# Designing a minibinder for undecaprenyl-diphosphate phosphatase

The site on this Pseudomonadota undecaprenyl-diphosphate phosphatase poses a mixed chemical problem: its helices expose greasy side chains close to arginines and lysines, and a binder must accommodate both. The binding outcomes and structures here are predictions, with no experimental affinity data behind them.

Target: MEKLSALLENTAETIEDADAALVEKVAPSDKAAVQALSLIGEIGDQPPMRALCASIIIFGLIRRDAKLTLAGVRMLTAHTIATKAKNVLKKRVDRVRPDAREGEDDHRVKAGVSASHDETSFPSGHSAGALAVGAAFGRAFPEHKAVAVGSATAIALLQVPRRSHYLSDVIVGSAIGLVCEGVVDRLIRGFGLSGRRRRA

Starting binder, an 88-residue, three-helix design: DDDDDDDDDDDEYLELPTALRLLFFVLGGDGNDDFADDLVDYFKGKKDNPEFPKEPDKKQPKFIKKFLKLLKKAEKKEKKKKKKKKKN

Computed backbone of the complex, before any changes:
Amino acid sequence: MEKLSALLENTAETIEDADAALVEKVAPSDKAAVQALSLIGEIGDQPPMRALCASIIIFGLIRRDAKLTLAGVRMLTAHTIATKAKNVLKKRVDRVRPDAREGEDDHRVKAGVSASHDETSFPSGHSAGALAVGAAFGRAFPEHKAVAVGSATAIALLQVPRRSHYLSDVIVGSAIGLVCEGVVDRLIRGFGLSGRRRRA
Amino acid sequence: DDDDDDDDDDDEYLELPTALRLLFFVLGGDGNDDFADDLVDYFKGKKDNPEFPKEPDKKQPKFIKKFLKLLKKAEKKEKKKKKKKKKN
Repeated sequence: MEKLSALLENTAETIEDADAALVEKVAPSDKAAVQALSLIGEIGDQPPMRALCASIIIFGLIRRDAKLTLAGVRMLTAHTIATKAKNVLKKRVDRVRPDAREGEDDHRVKAGVSASHDETSFPSGHSAGALAVGAAFGRAFPEHKAVAVGSATAIALLQVPRRSHYLSDVIVGSAIGLVCEGVVDRLIRGFGLSGRRRRA
Repeated sequence: DDDDDDDDDDDEYLELPTALRLLFFVLGGDGNDDFADDLVDYFKGKKDNPEFPKEPDKKQPKFIKKFLKLLKKAEKKEKKKKKKKKKN
């Protein structure tokens, strides 16, 4: 029991230390470069991502394109659920963001209830939202899946050189996004397929 | 037996009502069944659907306006939630 607890604690500290080291290795020193990355990274914010999903729904409605409309609905649903799911964790965990780090142990993940932007690094909301949206689009349009998931991954990984999140924040956030998209798909297909099987 | 109905062309029409109900549910709505069914009729082009235009240019803005109103209501609810969080 005590040996397992010590092993888990050492592993967590190793990951946290690697997280901090990676940010210092990949983040630019140049303030203009960080600002440029931040501008690009704002595409992954909740309002622009939700606007993208809504625009796809509206465009599908205008063109009478049921496939495109369904894709937008899946994307917005997945983004909404992923955002809610990561908030459950974010409300229970404190982690100082890389750009607000002052103390030697600020990069540590701790139980806590802070609502402060600077102390809510874990998990990455940009990563959860982007991967949910990208996965949903890729599922609807498999021929474009690599571009959709690749773009979402790029948005998620961009948070590290922006000093907005640590890599482990990004990985956990991305996993939440992918899982939530999968759940949305299973719910939608499960009820739809039940109707088809009755006709067979 | 599962392959008897493998016509993928119809999947959107089976899935879209469920997807819309799920979306409105997660946005805090009441899962408007009438709107979801009206949307399916819109894409199938049913002649007598009162909520959807037979021709895109004549009645389409009303339906899109209804969707935007639902989305705006959900965004307003999220902003209220954030303000409460900041005060606490």

Each trial mutates the parent, meaning the best binder so far. Residues belong to the binder unless assigned to the target.

## Trial 1: L27R + P56I + Q60K

Leu27 grazes target Arg50 and Thr80, Pro56 grazes target Ile62 and Arg64, and Gln60 hydrogen-bonds to the target backbone at Leu61 and Ile62. The sequence containing these mutations is predicted to bind far more loosely. No reliable complex emerges; repulsion between Arg27 and target Arg50 is one possible cause.

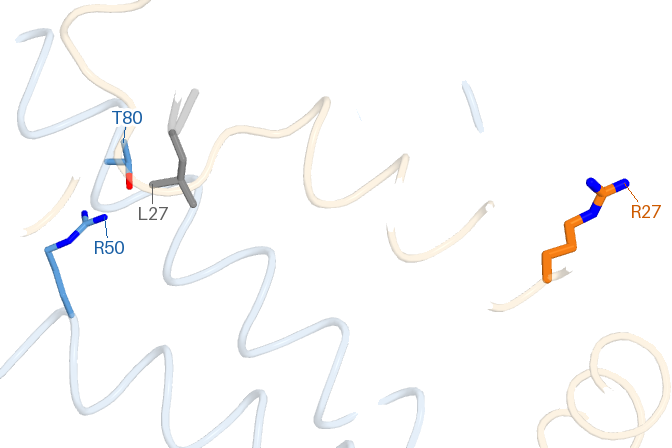
L27R overlaid on the parent's pose near target Arg50 and Thr80, with old side chains gray, new ones orange and target residues blue. The close-ups each come from a single predicted structure, whose polar contacts are dashed; the text goes by what most predictions agree on, which may be fewer bonds.

## Trial 2: D11A + E12L + K44R

In helix 1, Asp11 forms a salt bridge with target Arg196, and Glu12 lies against target Ala66, Lys67 and Leu70. Lys44 has no lasting partner. What this set produces is tighter predicted binding, and it becomes the parent. Leu12 keeps the same neighbors and probably suits their nonpolar surfaces better than a carboxylate does. The gain comes despite the lost salt bridge.

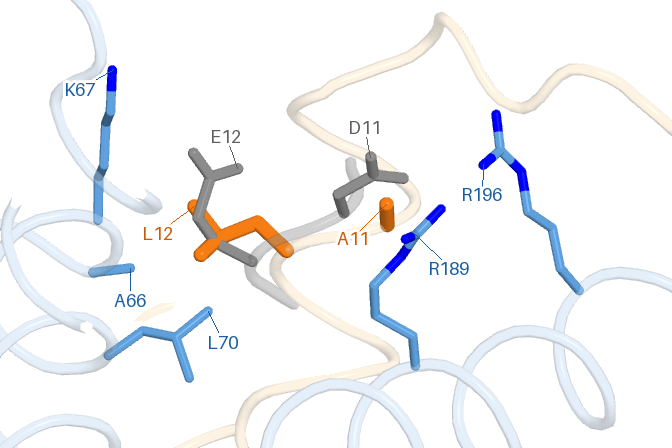
E12L and D11A with target Ala66, Lys67, Leu70 and Arg196.

## Trial 3: R44M + P53E + Q60K + K85D

Arg44 and Gln60 lack steady contacts in this parent, Pro53 brushes target Arg64, and Lys85 sits near target Lys91. I'd call the combination a predicted winner for binding, and it is carried forward. Lys60 rests on target Ile62 and hydrogen-bonds to its backbone, while Asp85 turns a like-charge pairing into a salt bridge. Either could help.

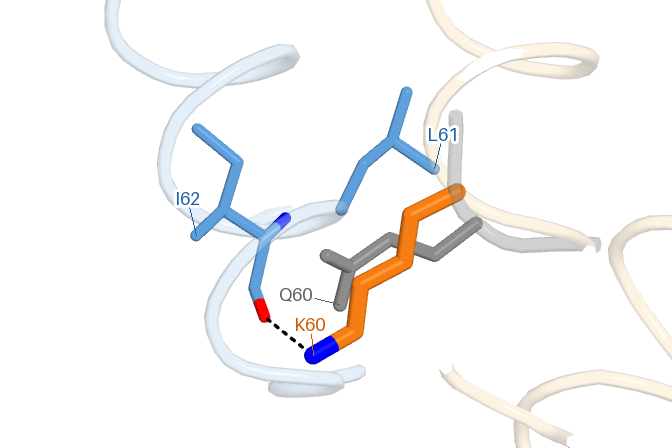
Q60K with target Leu61 and Ile62.

## Trial 4: V26A + L27R + M44R

Val26 covers target Thr80 and Ile81, Leu27 skims target Arg50 and Thr80, and Met44 is free. This binder is expected to engage the target far less tightly than the parent does. Its placement is uncertain, but shrinking Val26 and adding a neighboring charge plausibly spoils helix 1's nonpolar face.

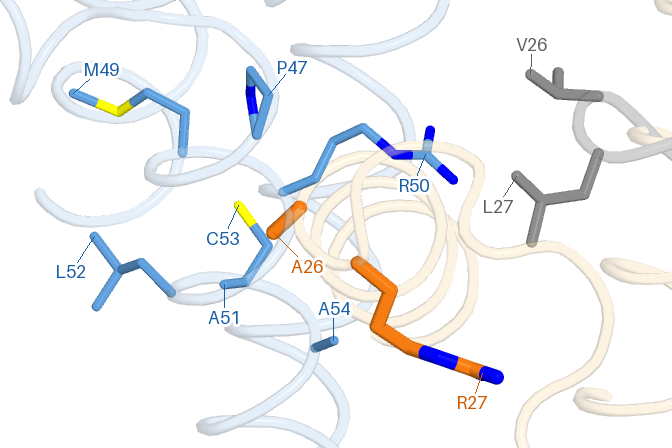
V26A and L27R overlaid on the parent's pose near target Arg50 and Ala54.

## Trial 5: L22Q + V26K + L71Y

Leu22 meets target Thr77 and Leu187, Val26 meets target Thr80 and Ile81, and Leu71 lightly touches target Arg50, Ala54 and Leu76. In this variant, modelled recognition is much poorer, with no dependable binding geometry. Glutamine and lysine would probably pay to shed water against these largely nonpolar partners.

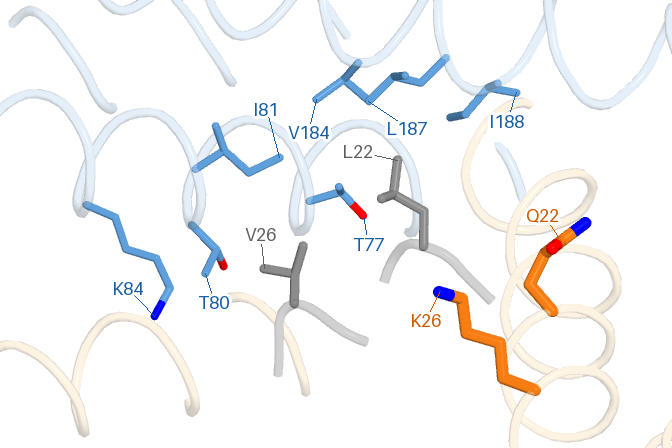
L22Q and V26K overlaid on the parent's pose near target Thr77, Ile81 and Leu187.

## Trial 6: L14R + L16T + Y42L + K60E

Leu14 brushes target Gly192 and Leu193, and Leu16 contacts target Leu70. Tyr42 hydrogen-bonds with target Leu61 and Arg64, as Lys60 does with target Ile62. Predicted binding goes down sharply. The complex is unresolved, though leucine necessarily lacks Tyr42's hydroxyl and threonine offers less greasy surface than Leu16.

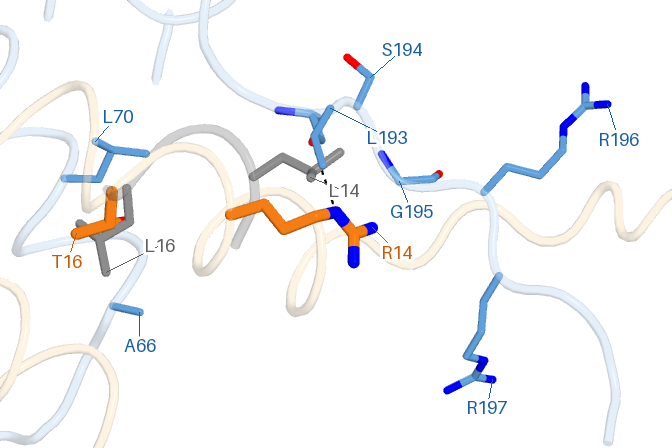
L14R and L16T with target Leu70, Leu193 and Arg196.

## Trial 7: A19S + L39N + E75K

Ala19 sits against target Ile188, Leu39 grazes target Leu61, and Glu75 grazes target Arg50. This sequence is computed to bind far more loosely, without a trustworthy pose. Polar groups beside hydrocarbon, or lysine beside arginine, could be responsible.

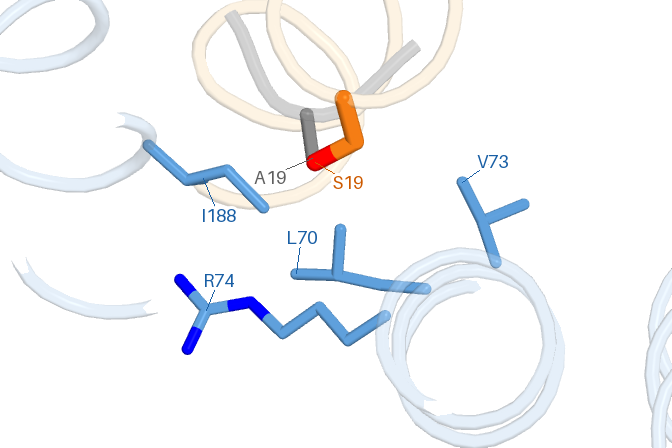
A19S with target Leu70, Val73, Arg74 and Ile188.

## Trial 8: L14A + M44R + P56I

Leu14 only skims target Gly192 and Leu193, Met44 has no partner, and Pro56 leans on target Arg64. These mutations produce tighter predicted binding and are kept. The new side chains make little contact, but Glu53 now forms a salt bridge with target Arg64, so the benefit may be indirect. With P56I and Q60K both accepted, suspicion for trial 1 falls on L27R.

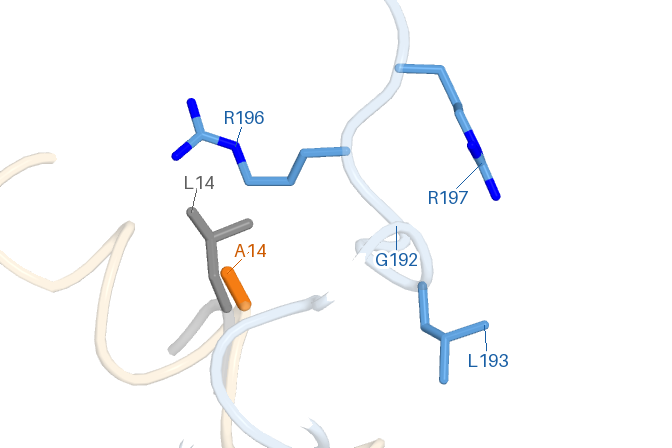
L14A with target Gly192, Leu193 and Arg196.

## Trial 9: D10E + L27R + K46V

Asp10 and Lys46 make no steady contacts, while Leu27 brushes target Leu76 and Thr80. I'd call this set a heavy loser for predicted binding. Arg27 hydrogen-bonds to target Thr80 but approaches target Arg50, and Tyr42 loses its backbone hydrogen bond to target Arg64. Every variant carrying L27R fares badly, consistent with charge repulsion.

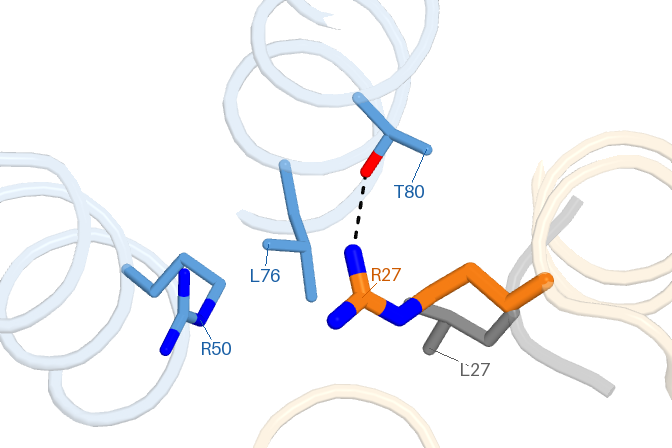
L27R with target Arg50, Leu76 and Thr80.

## Trial 10: T18V + K46V + K87N

Thr18 lightly touches target Leu187 and Ile188; Lys46 and Lys87 are unengaged. This binder is predicted to hold the target less tightly than the parent does. Val18 nonetheless settles against target Ile188 and Phe191, and Val46 against target Arg64. The contacts do not explain the decline.

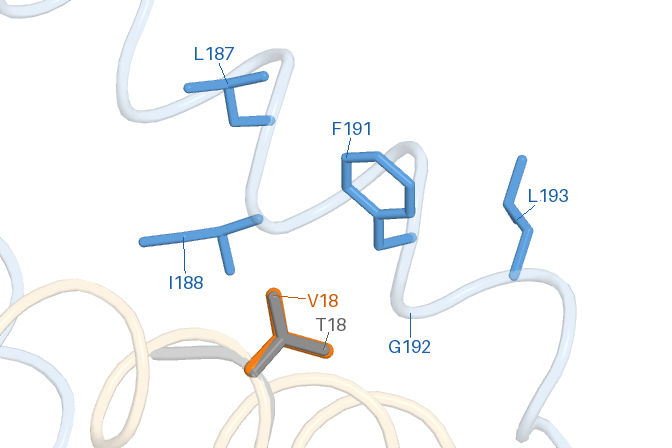
T18V with target Leu187, Ile188 and Phe191.

## Trial 11: L22Q + L23V + L27V

Leu22 spans target Thr77 and Leu187, Leu23 covers target Val73, Leu76 and Thr77, and Leu27 grazes target Leu76 and Thr80. Computed recognition is much poorer, and no credible arrangement appears. Shorter or more polar side chains probably leave this hydrophobic stretch underfilled.

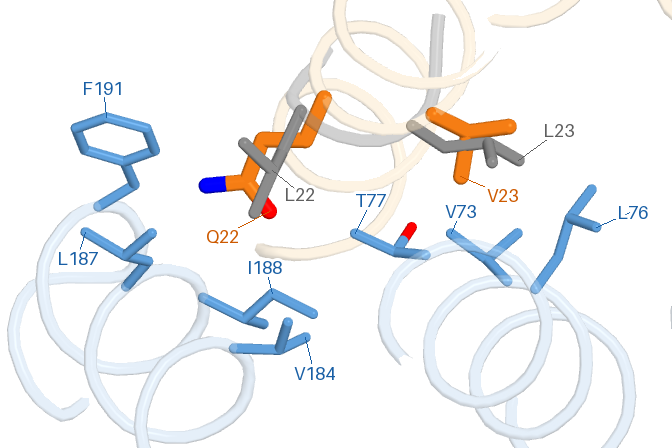
L23V and L22Q with target Val73, Leu76, Thr77 and Leu187.

## Trial 12: E15Y + V26F + E53Q

Glu15 and Glu53 form salt bridges with target Arg74 and Arg64, respectively, and Val26 contacts target Thr80 and Ile81. Predicted binding goes down. Tyr15 lies along target Ile188, Arg189 and Leu193, Phe26 shifts to target Ile81 and Lys84, and Leu22 leaves target Thr77. The aromatic contacts apparently cannot repay the lost salt bridges and altered packing.

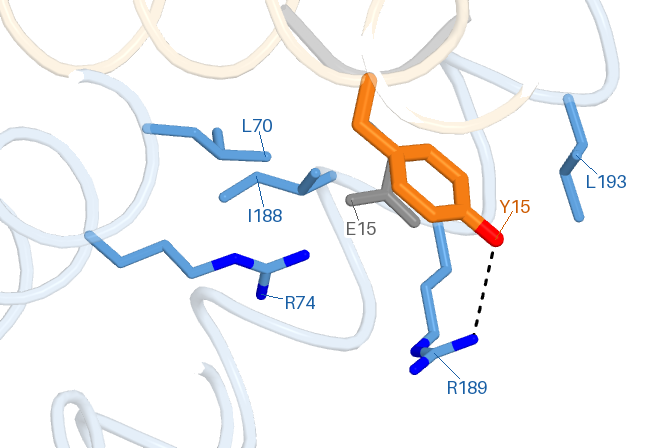
E15Y with target Arg74, Ile188, Arg189 and Leu193.

## Trial 13: L22Q + V26N + Y42E + I56H

Leu22 contacts target Thr77 and Leu187, and Val26 target Thr80 and Ile81. Tyr42 grips target Leu61 and Arg64, the latter also brushed by Ile56. This sequence is expected to bind far more loosely. Its docking is indeterminate, perhaps because helices 1 and 2 lose nonpolar anchors together.

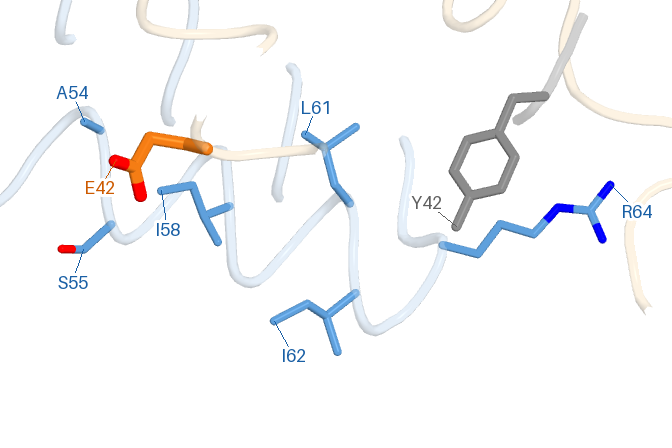
Y42E overlaid on the parent's pose near target Leu61, Ile62 and Arg64.

## Trial 14: Y13W + L23R + L39Q

Tyr13 skims target Ala66, Leu23 nestles among target Val73, Leu76 and Thr77, and Leu39 skims target Leu61. The result is much weaker predicted binding, with no convincing complex. Arg23 is the likeliest culprit, since those neighbors offer no countercharge.

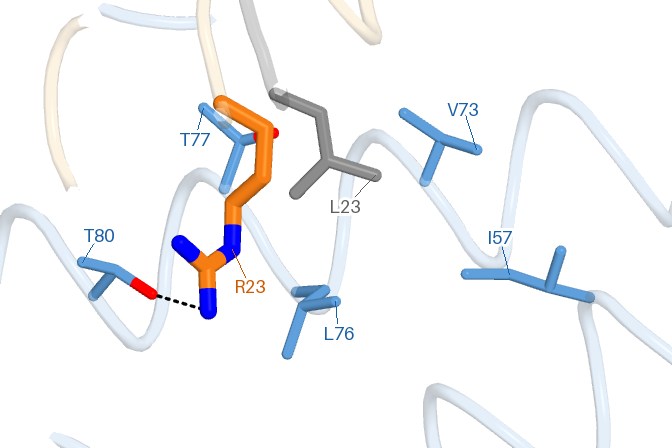
L23R with target Val73, Leu76 and Thr77.

## Trial 15: L16A + I64R + E78P

Leu16 rests on target Leu70 and Ile64 on target Leu61 and Ile62, while Glu78 is free. I'd call this trio a large predicted loss for binding. No pose can be trusted, and each mutation is suspect: alanine removes packing, arginine charges a greasy contact, and proline can break helix 3.

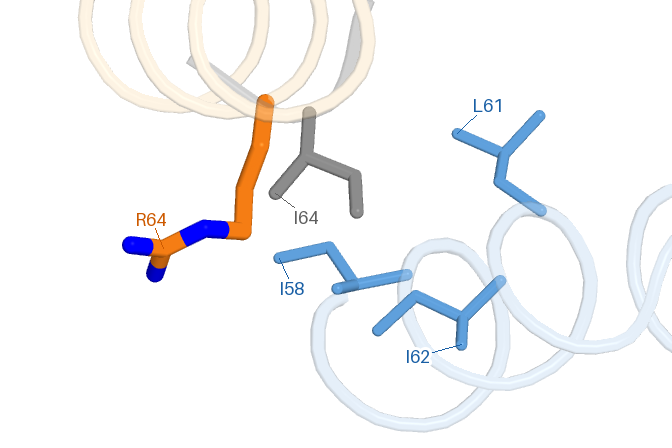
I64R with target Ile58, Leu61 and Ile62.

## Trial 16: L12D + A19V + E78Q

Leu12 covers target Ala66, Lys67 and Leu70, Ala19 meets target Ile188, and Glu78 has no partner. This binder is modelled as engaging far less tightly than the parent. Asp12 retains only a glancing contact with target Leu70, supporting a nonpolar preference there. Val19 additionally reaches target Leu70, Val73 and Arg74, which may reflect crowding.

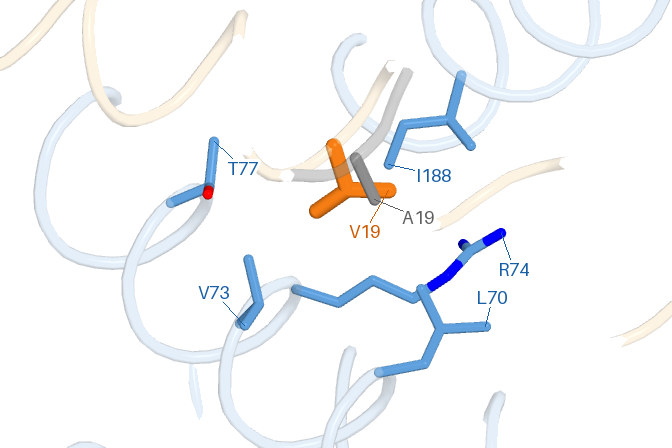
A19V with target Leu70, Val73, Arg74 and Ile188.

## Trial 17: A11I + L16M + F67M + E75N

Ala11 is unengaged, Leu16 contacts target Leu70, Phe67 covers target Ala54, Ile57 and Ile58, and Glu75 brushes target Arg50. Predicted recognition is poorer. Met67 keeps the same partners, Met16 adds target Ala66 and Thr69, and Asn75 hydrogen-bonds to target Arg50, but Leu12 loses target Ala66. Flexible methionines may fit less snugly, though the contacts leave the cause unclear.

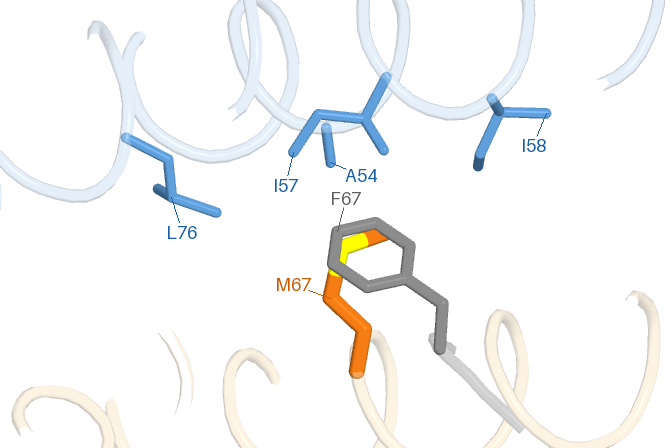
F67M with target Ala54, Ile57, Ile58 and Leu76.

## The final design

The best design comes from trial 8 and carries D11A + E12L + L14A + K44R + P53E + P56I + Q60K + K85D. It is predicted to bind far better than the starting binder, through a confidently modelled interface.

Final binder: DDDDDDDDDDALYAELPTALRLLFFVLGGDGNDDFADDLVDYFRGKKDNPEFEKEIDKKKPKFIKKFLKLLKKAEKKEKKKKKKDKKN

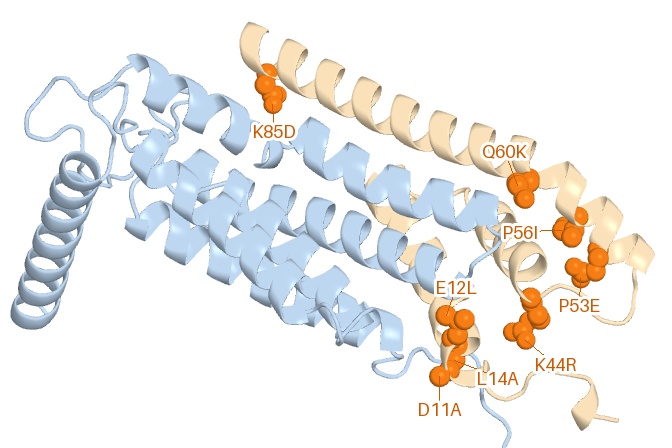
The whole final complex, with the target pale blue, the binder pale orange and side chains that differ from the start as orange spheres.

## What this target wants

Because mutations come in groups, preferences at single positions are inferences. The predictions favor a nonpolar face on helix 1: Leu12 and Leu16 at target Leu70, a small Ala19 at target Ile188, and Leu22, Leu23 and Val26 along the target helix from Val73 to Ile81. Tyr42, Phe43, Ile64, Phe67 and Leu68 supply aromatic and aliphatic cover for the target's Ala54–Thr69 region.

Around this packing, the models favor Glu15 and Glu53 opposite target Arg74 and Arg64, with Tyr42 and Lys60 hydrogen-bonding to the target backbone. They disfavor arginine at position 27, polar or shortened replacements for the hydrophobic anchors, and extra bulk at positions 19 and 26. Added contacts alone do not ensure better predicted binding.